Client: A glutamate stands beside a cluster of leucines on the helices of my target, a bacterial Fido domain-containing protein. How do edits to a nanobody affect its fit there?

Target: MDRFIYITPEQAKITHEKTIQYSGGGTLEELDFGKLESVLYNIQNDDWYPTFVDKLTHLFFCTCQFHSFADGNKRLAITLSTLFLLLNGYLSIAETFLAKTENISLNVAASKIDKELLHKIMEAIMNGSYDEDEALKLEIYNAINREL

Starting nanobody, numbered sequentially rather than by an antibody scheme: QLQLVESGGGLVQAGGSLRLSCTASGSANIMGWFRQGPGKEREFVAVIIESLGVIYYVDSVKGRFTISRDNAKNTLYLQMNSLKSEDTAVYYCAAMTRSGGKSTVYWGKGTRVTVSS

Predicted starting complex, target first:
Amino acid sequence: MDRFIYITPEQAKITHEKTIQYSGGGTLEELDFGKLESVLYNIQNDDWYPTFVDKLTHLFFCTCQFHSFADGNKRLAITLSTLFLLLNGYLSIAETFLAKTENISLNVAASKIDKELLHKIMEAIMNGSYDEDEALKLEIYNAINREL
Amino acid sequence: QLQLVESGGGLVQAGGSLRLSCTASGSANIMGWFRQGPGKEREFVAVIIESLGVIYYVDSVKGRFTISRDNAKNTLYLQMNSLKSEDTAVYYCAAMTRSGGKSTVYWGKGTRVTVSS
Repeated sequence: MDRFIYITPEQAKITHEKTIQYSGGGTLEELDFGKLESVLYNIQNDDWYPTFVDKLTHLFFCTCQFHSFADGNKRLAITLSTLFLLLNGYLSIAETFLAKTENISLNVAASKIDKELLHKIMEAIMNGSYDEDEALKLEIYNAINREL
Repeated sequence: QLQLVESGGGLVQAGGSLRLSCTASGSANIMGWFRQGPGKEREFVAVIIESLGVIYYVDSVKGRFTISRDNAKNTLYLQMNSLKSEDTAVYYCAAMTRSGGKSTVYWGKGTRVTVSS
């Protein structure tokens, strides 16, 4: 019996289809589904991703960044991650996660929030400290507003 | 405080159908069904996330179970068709909402479903 319940590649494709249908359209075109498929299998490896937060961070980050589909990747990242939480009994934070990650997904996709910073964000959301962590808020603000 | 009242559980033969209802005292963005079988931990069955327009099922019930909600009545449904003995469990309605900036999970007391062969 696995420690966690994982989303399958088939479920991720169906979830993408519903996300596009709900948002009023867009293409279902797959650009490189193999990247997302690899992520969904790789997060099951406890040696590489020992904690749920490690797995959640990798799933969210890669779904935002890998362009597995032509449209809907940011929304898919939020959706798959919220479902991953719900499947594994992290119910009390699911609404907070959904509320806080919309802007985060935009900035991950824009490469302003890197994976290390995303991991800090995910930790803070999961342990309930996100709204009170002033140092993290400043780090996020600086990452988003950094001149390139 | 959100209250959830489940109904519709019972004894049914394998292959049969049941419809569970869960009436909520108010609205919630995320509502779903969970179940706990004999000697097992509580597991996810199905969820609706209203703000995302998402409906999702665990693989073992996909194609057999249908989750729906009537927002005017604040009622969540689970239509269970082609029932199998492994569907025997106590079924719980859950709602996840934010109030005063705090996320809270509300649970019903559960309704028992027994599938006999």

Consultant: The structures and outcomes here are computed predictions, plausible but unmeasured. Each trial edits the working design, meaning the best nanobody so far, and is compared with it.

Client: Does Val105 to Ala favour binding or disfavour it?

Consultant: Disfavours it, by prediction. Both side chains reach the target's Leu91 and Ser92, but alanine offers less nonpolar surface. The binder's Ser103 also loses its hydrogen bonds to target Thr96. Valine stays.

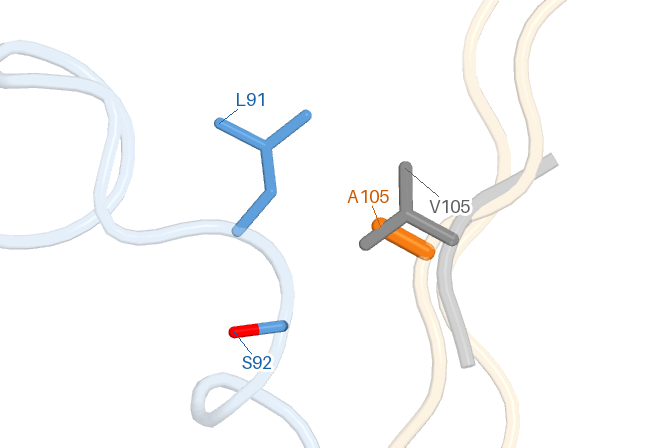
Val105 to Ala beside target Leu91 and Ser92, with the old side chain gray, the new one orange and target residues blue. These views use one predicted model apiece and draw its polar contacts as dashes; the description keeps to bonds found in a majority of the models.

Client: Is Asn29 to Leu an improvement?

Consultant: No, it's a large predicted step backward. Asn29 hydrogen-bonds to that glutamate, target Glu95, and with leucine the nanobody has no reliable placement. Leucine is similar in size but lacks the amide, so the lost bond is the likely cause.

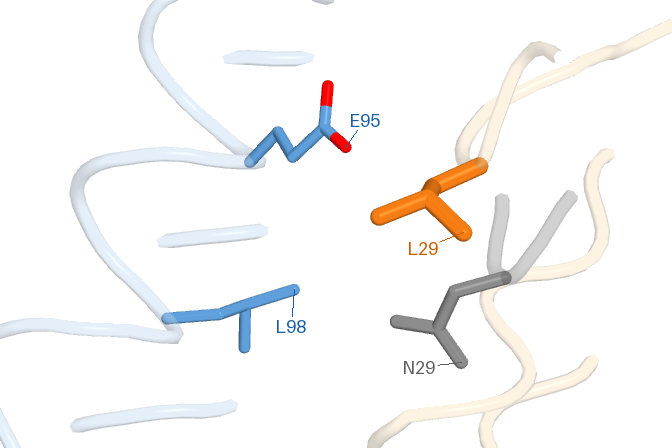
Asn29 to Leu, with target Glu95 and Leu98.

Client: Is complex formation favoured or disfavoured by Ser51 to Phe?

Consultant: Strongly disfavoured in the model. Serine only grazes the target's Tyr22, Arg75 and Leu98, yet phenylalanine leaves the docking uncertain. There may be no room for a ring.

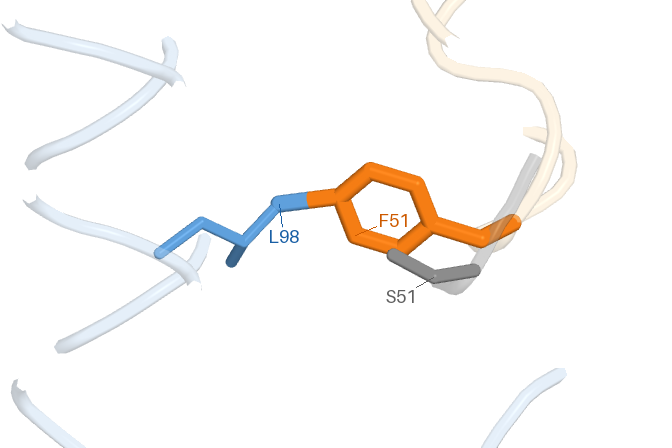
Ser51 to Phe, with target Leu98.

Client: What happens to binding with Gly101 to Gln?

Consultant: Predicted binding increases, and Gln101 joins the working design. Glycine has no consistent contact, whereas glutamine brushes the target's Thr96 and Asp131. A polar side chain plausibly suits those neighbours, though such faint contact is a thin explanation.

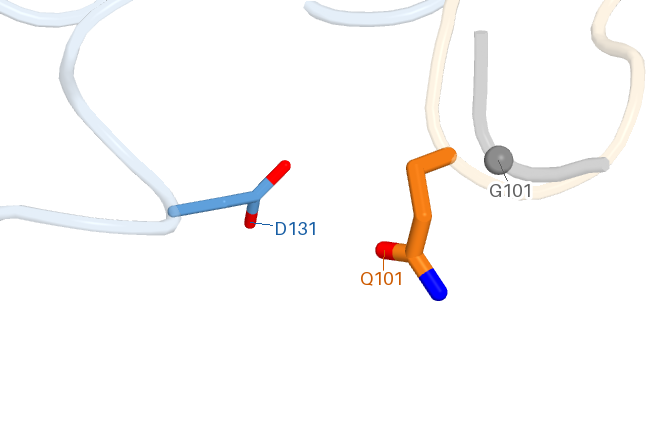
Gly101 to Gln, with target Asp131.

Client: Does Arg98 to Phe favour binding?

Consultant: It's predicted to disfavour it heavily. Arginine lies against the target's Glu95 and Ala99, close to the like charge of its Lys100. Phenylalanine would remove that repulsion, yet no dependable arrangement emerges. Arginine's flexibility and attraction to Glu95 may matter more.

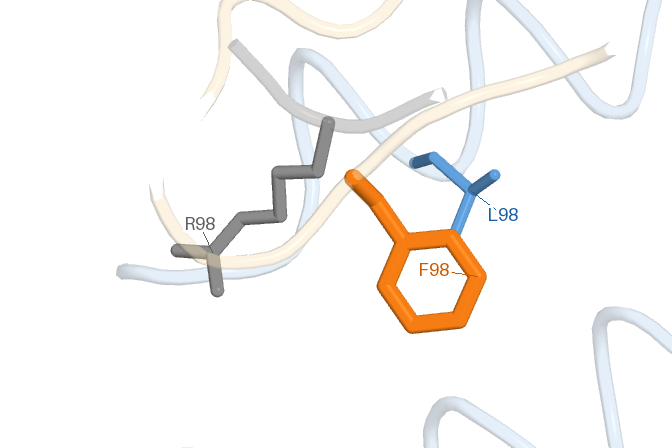
Arg98 to Phe, with target Leu98 and the old binder laid onto the new pose.

Client: Does Tyr56 to His improve on the working design?

Consultant: No, it's a modelled step backward. Tyrosine hydrogen-bonds to target Gln11 and rests against it and the target's Leu83 and Leu87. The smaller, more polar histidine loses both the bond and Leu87, so this trial can't say which matters.

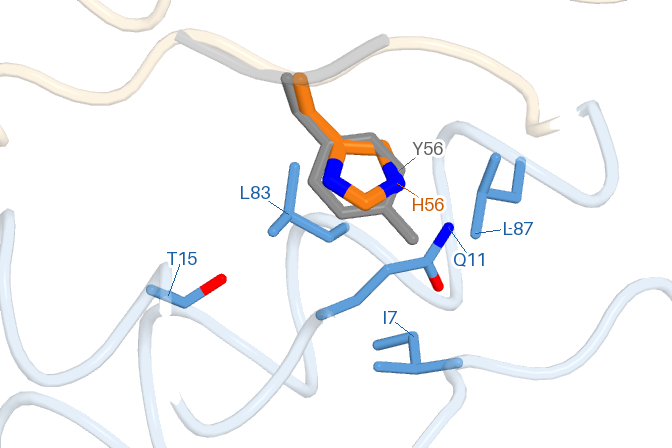
Tyr56 to His, with target Gln11, Leu83 and Leu87.

Client: Is complex formation favoured by Thr97 to Tyr?

Consultant: Disfavoured, the prediction says. Threonine skims target Glu95, while tyrosine finds no lasting partner, and the binder's Val54 loses contact with target Thr79. The ring may disturb the fit indirectly.

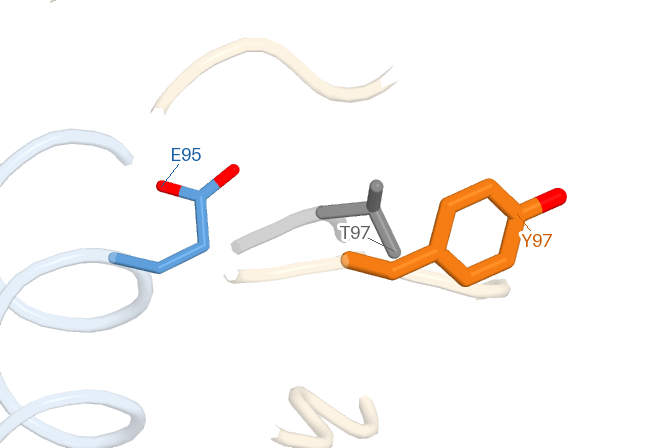
Thr97 to Tyr, with target Glu95.

Client: What does Ile30 to Lys do to binding?

Consultant: Expected binding decreases sharply. Isoleucine sits against the target's Ala94 and Glu95, and the lysine variant has no trustworthy pose. Despite the nearby negative charge, this spot seems to need compact nonpolar packing.

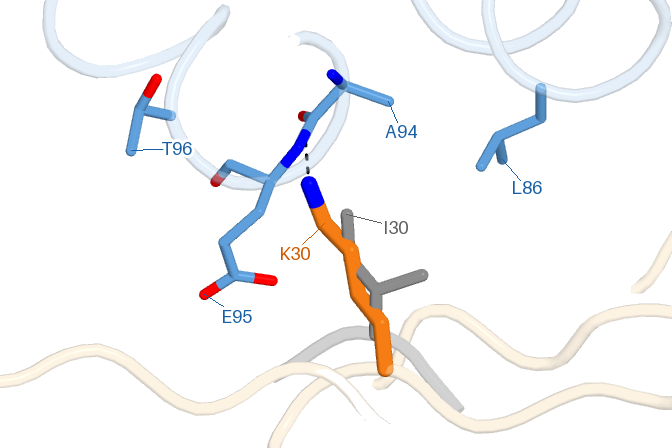
Ile30 to Lys, with target Leu86, Ala94, Glu95 and Thr96.

Client: Does Met96 to Ile favour binding or disfavour it?

Consultant: Favours it in the model, so Ile96 is carried forward. Methionine touches the target's Leu86 and Leu91; isoleucine keeps Leu91 and exchanges Leu86 for Glu95. A stiffer, branched side chain may sit well here, but the exchange doesn't clearly explain a gain.

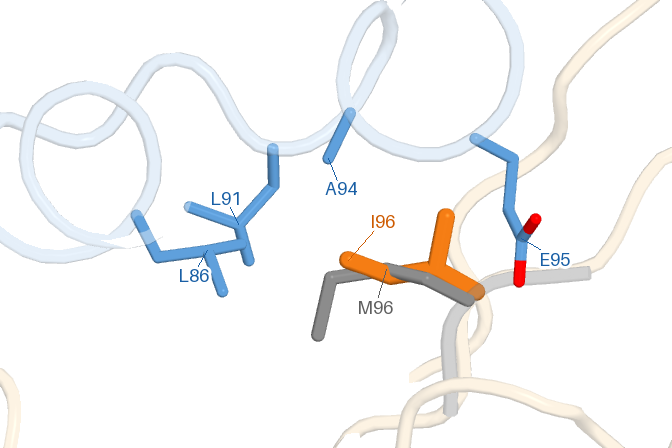
Met96 to Ile, with target Leu86, Leu91, Ala94 and Glu95.

Client: Is the Tyr56 to Phe variant an improvement?

Consultant: Yes, a predicted improvement, and Phe56 is kept. The hydrogen bond goes, but the ring still meets the target's Gln11, Leu83 and Leu87. This suggests that histidine suffers from poorer nonpolar packing, and that the hydroxyl is dispensable.

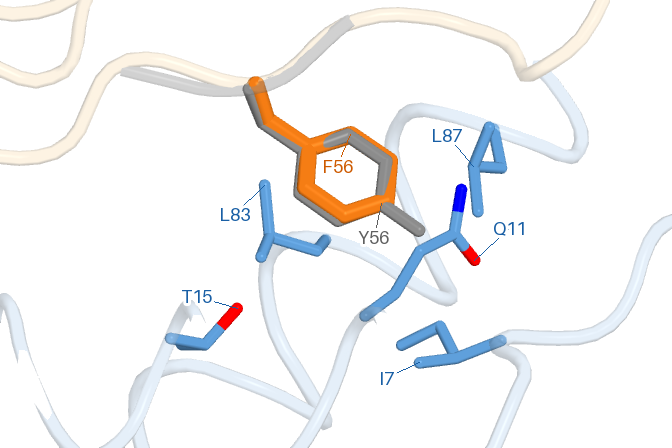
Tyr56 to Phe, with target Gln11, Leu83 and Leu87.

Client: Is complex formation favoured or disfavoured by Ile49 to Asn?

Consultant: Greatly disfavoured, as computed. Isoleucine presses against target Leu86, and with asparagine the model can't place the nanobody with confidence. An amide there would probably give up water without gaining a hydrogen-bond partner.

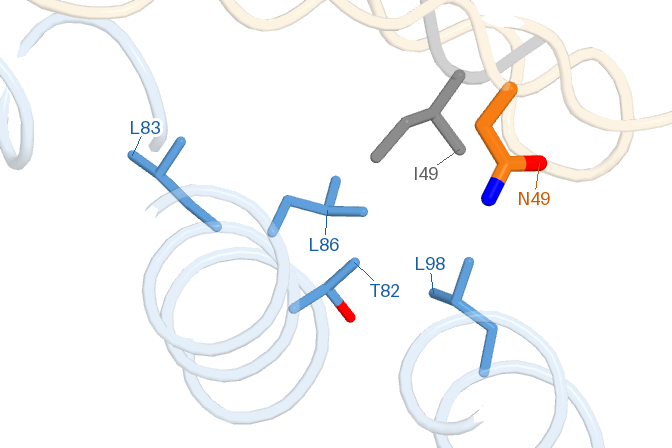
Ile49 to Asn, with target Thr82, Leu83, Leu86 and Leu98.

Client: What happens to binding with Glu50 to Ile?

Consultant: Predicted binding decreases. Both residues hydrogen-bond to target Tyr22 through their backbone, so the contacts don't explain it. Perhaps this side chain faces water, which would suit glutamate better.

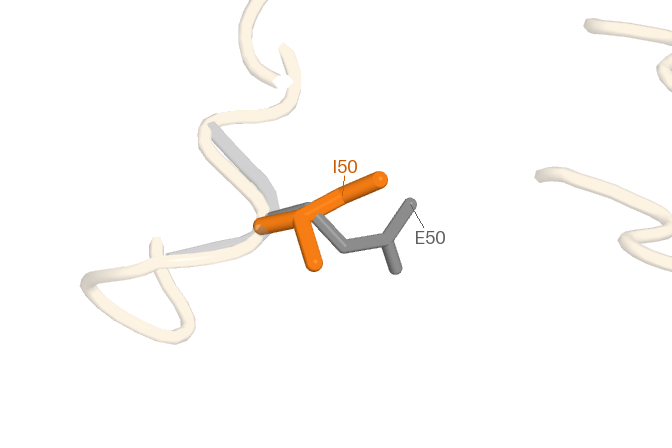
Glu50 to Ile, with no target residue near enough to draw.

Client: Does Phe56 to Arg favour binding?

Consultant: It disfavours it severely in the prediction. The ring's fit against the target's Gln11, Leu83 and Leu87 gives way to an uncertain complex. A charge probably sits badly beside those leucines, consistent with phenylalanine outdoing the more polar tyrosine and histidine.

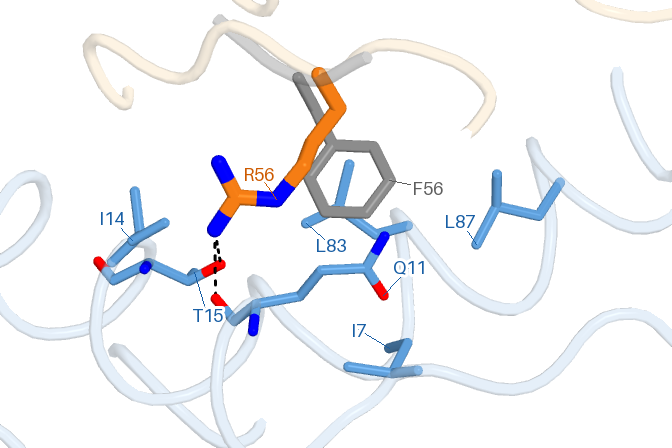
Phe56 to Arg, with target Gln11, Ile14, Leu83 and Leu87.

Client: Is Ile96 to Met an improvement over the working design?

Consultant: No, it's predicted to be on par, so isoleucine stays. Methionine regains target Leu86 in place of Glu95, and the binder's Ile30 picks up target Leu98. Since undoing the earlier edit makes little difference with Phe56 present, isoleucine's advantage is doubtful or depends on context.

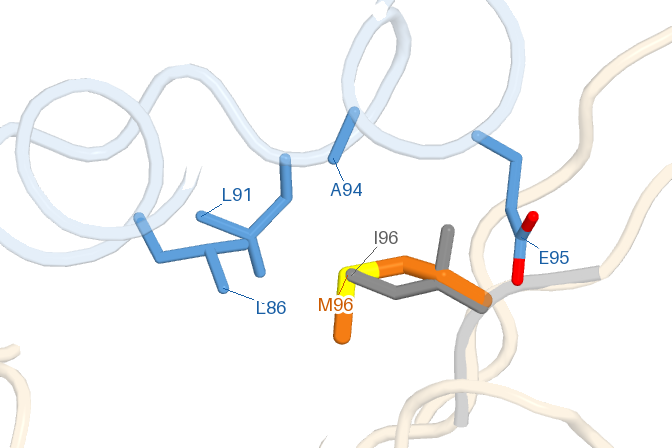
Ile96 to Met, with target Leu86, Leu91, Ala94 and Glu95.

Client: Is complex formation favoured by Ser51 to Val?

Consultant: Strongly disfavoured, by prediction. In the working design, Ser51's backbone now hydrogen-bonds to target Arg75; with valine it bonds to target Tyr22 instead. Taken with phenylalanine, this suggests that larger nonpolar side chains upset the loop's seating.

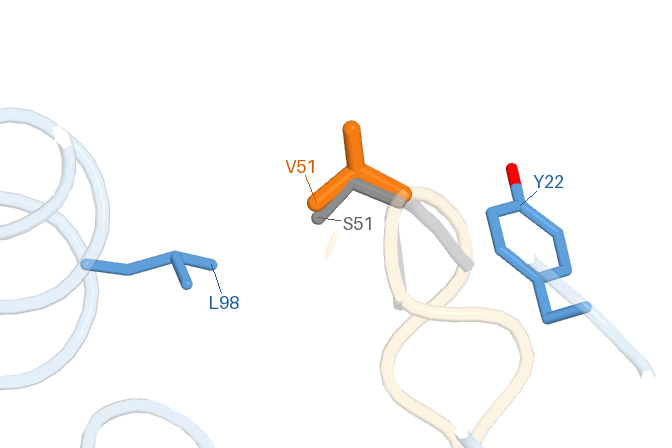
Ser51 to Val, with target Tyr22 and Leu98.

Client: What does Glu50 to Trp do to binding?

Consultant: Modelled binding falls steeply. The backbone bond to target Tyr22 dwindles to a glancing touch, and a new contact between binder Ile30 and target Leu86 doesn't compensate. Both hydrophobic replacements fare worse than glutamate, and tryptophan's bulk may also displace the backbone.

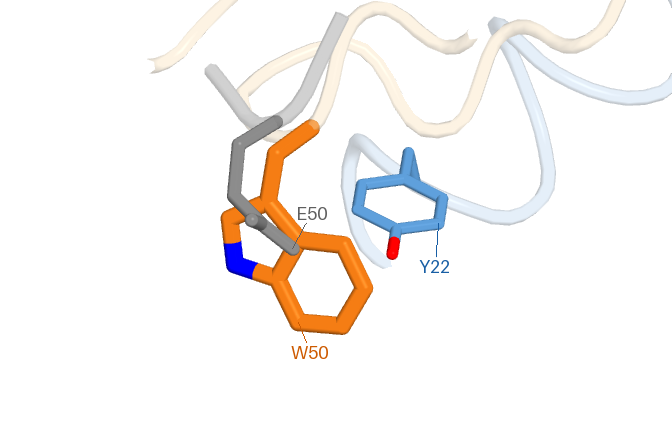
Glu50 to Trp, with target Tyr22.

Client: Which design comes out best overall?

Consultant: The one combining Gly101 to Gln, Met96 to Ile and Tyr56 to Phe. It's predicted to be far better than the start, with a confidently modelled interface in which Gln101 hydrogen-bonds to target Lys100 and rests against target Asp131.

Final nanobody: QLQLVESGGGLVQAGGSLRLSCTASGSANIMGWFRQGPGKEREFVAVIIESLGVIFYVDSVKGRFTISRDNAKNTLYLQMNSLKSEDTAVYYCAAITRSGQKSTVYWGKGTRVTVSS

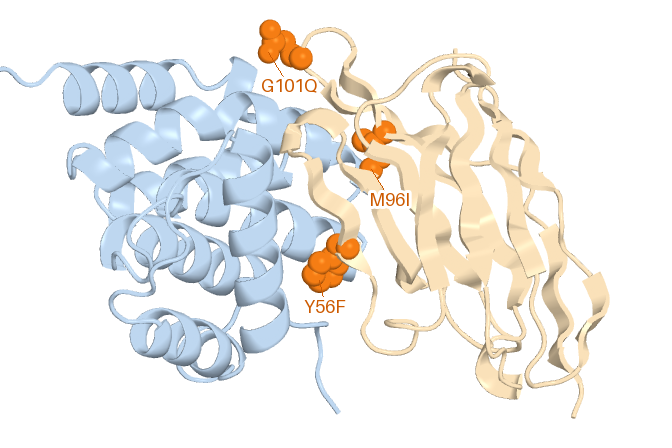
The whole final complex, with the target pale blue, the binder pale orange and the side chains that differ from the start as orange spheres.

Client: So what does this target want from a binder?

Consultant: The predictions favour nonpolar cover for its leucines: the binder's Phe56 on Leu83 and Leu87, its Ile49 on Leu86, and its Val105 and either Ile96 or Met96 on Leu91. The binder's Phe34, Phe44, Val47 and Trp107 also line this patch, though no trial tests them.

Around target Glu95, they favour a binder with a hydrogen-bonding Asn29, a nonpolar Ile30 and a positively charged Arg98. Elsewhere on the binder, they prefer a polar Gln101, with Glu50 and a small Ser51 making backbone bonds to the target's Tyr22 and Arg75.

They weigh against polar or charged replacements at binder positions 30, 49 and 56, hydrophobic ones at 29, 50, 51 and 98, a bulky ring at 97, and a smaller side chain at 105.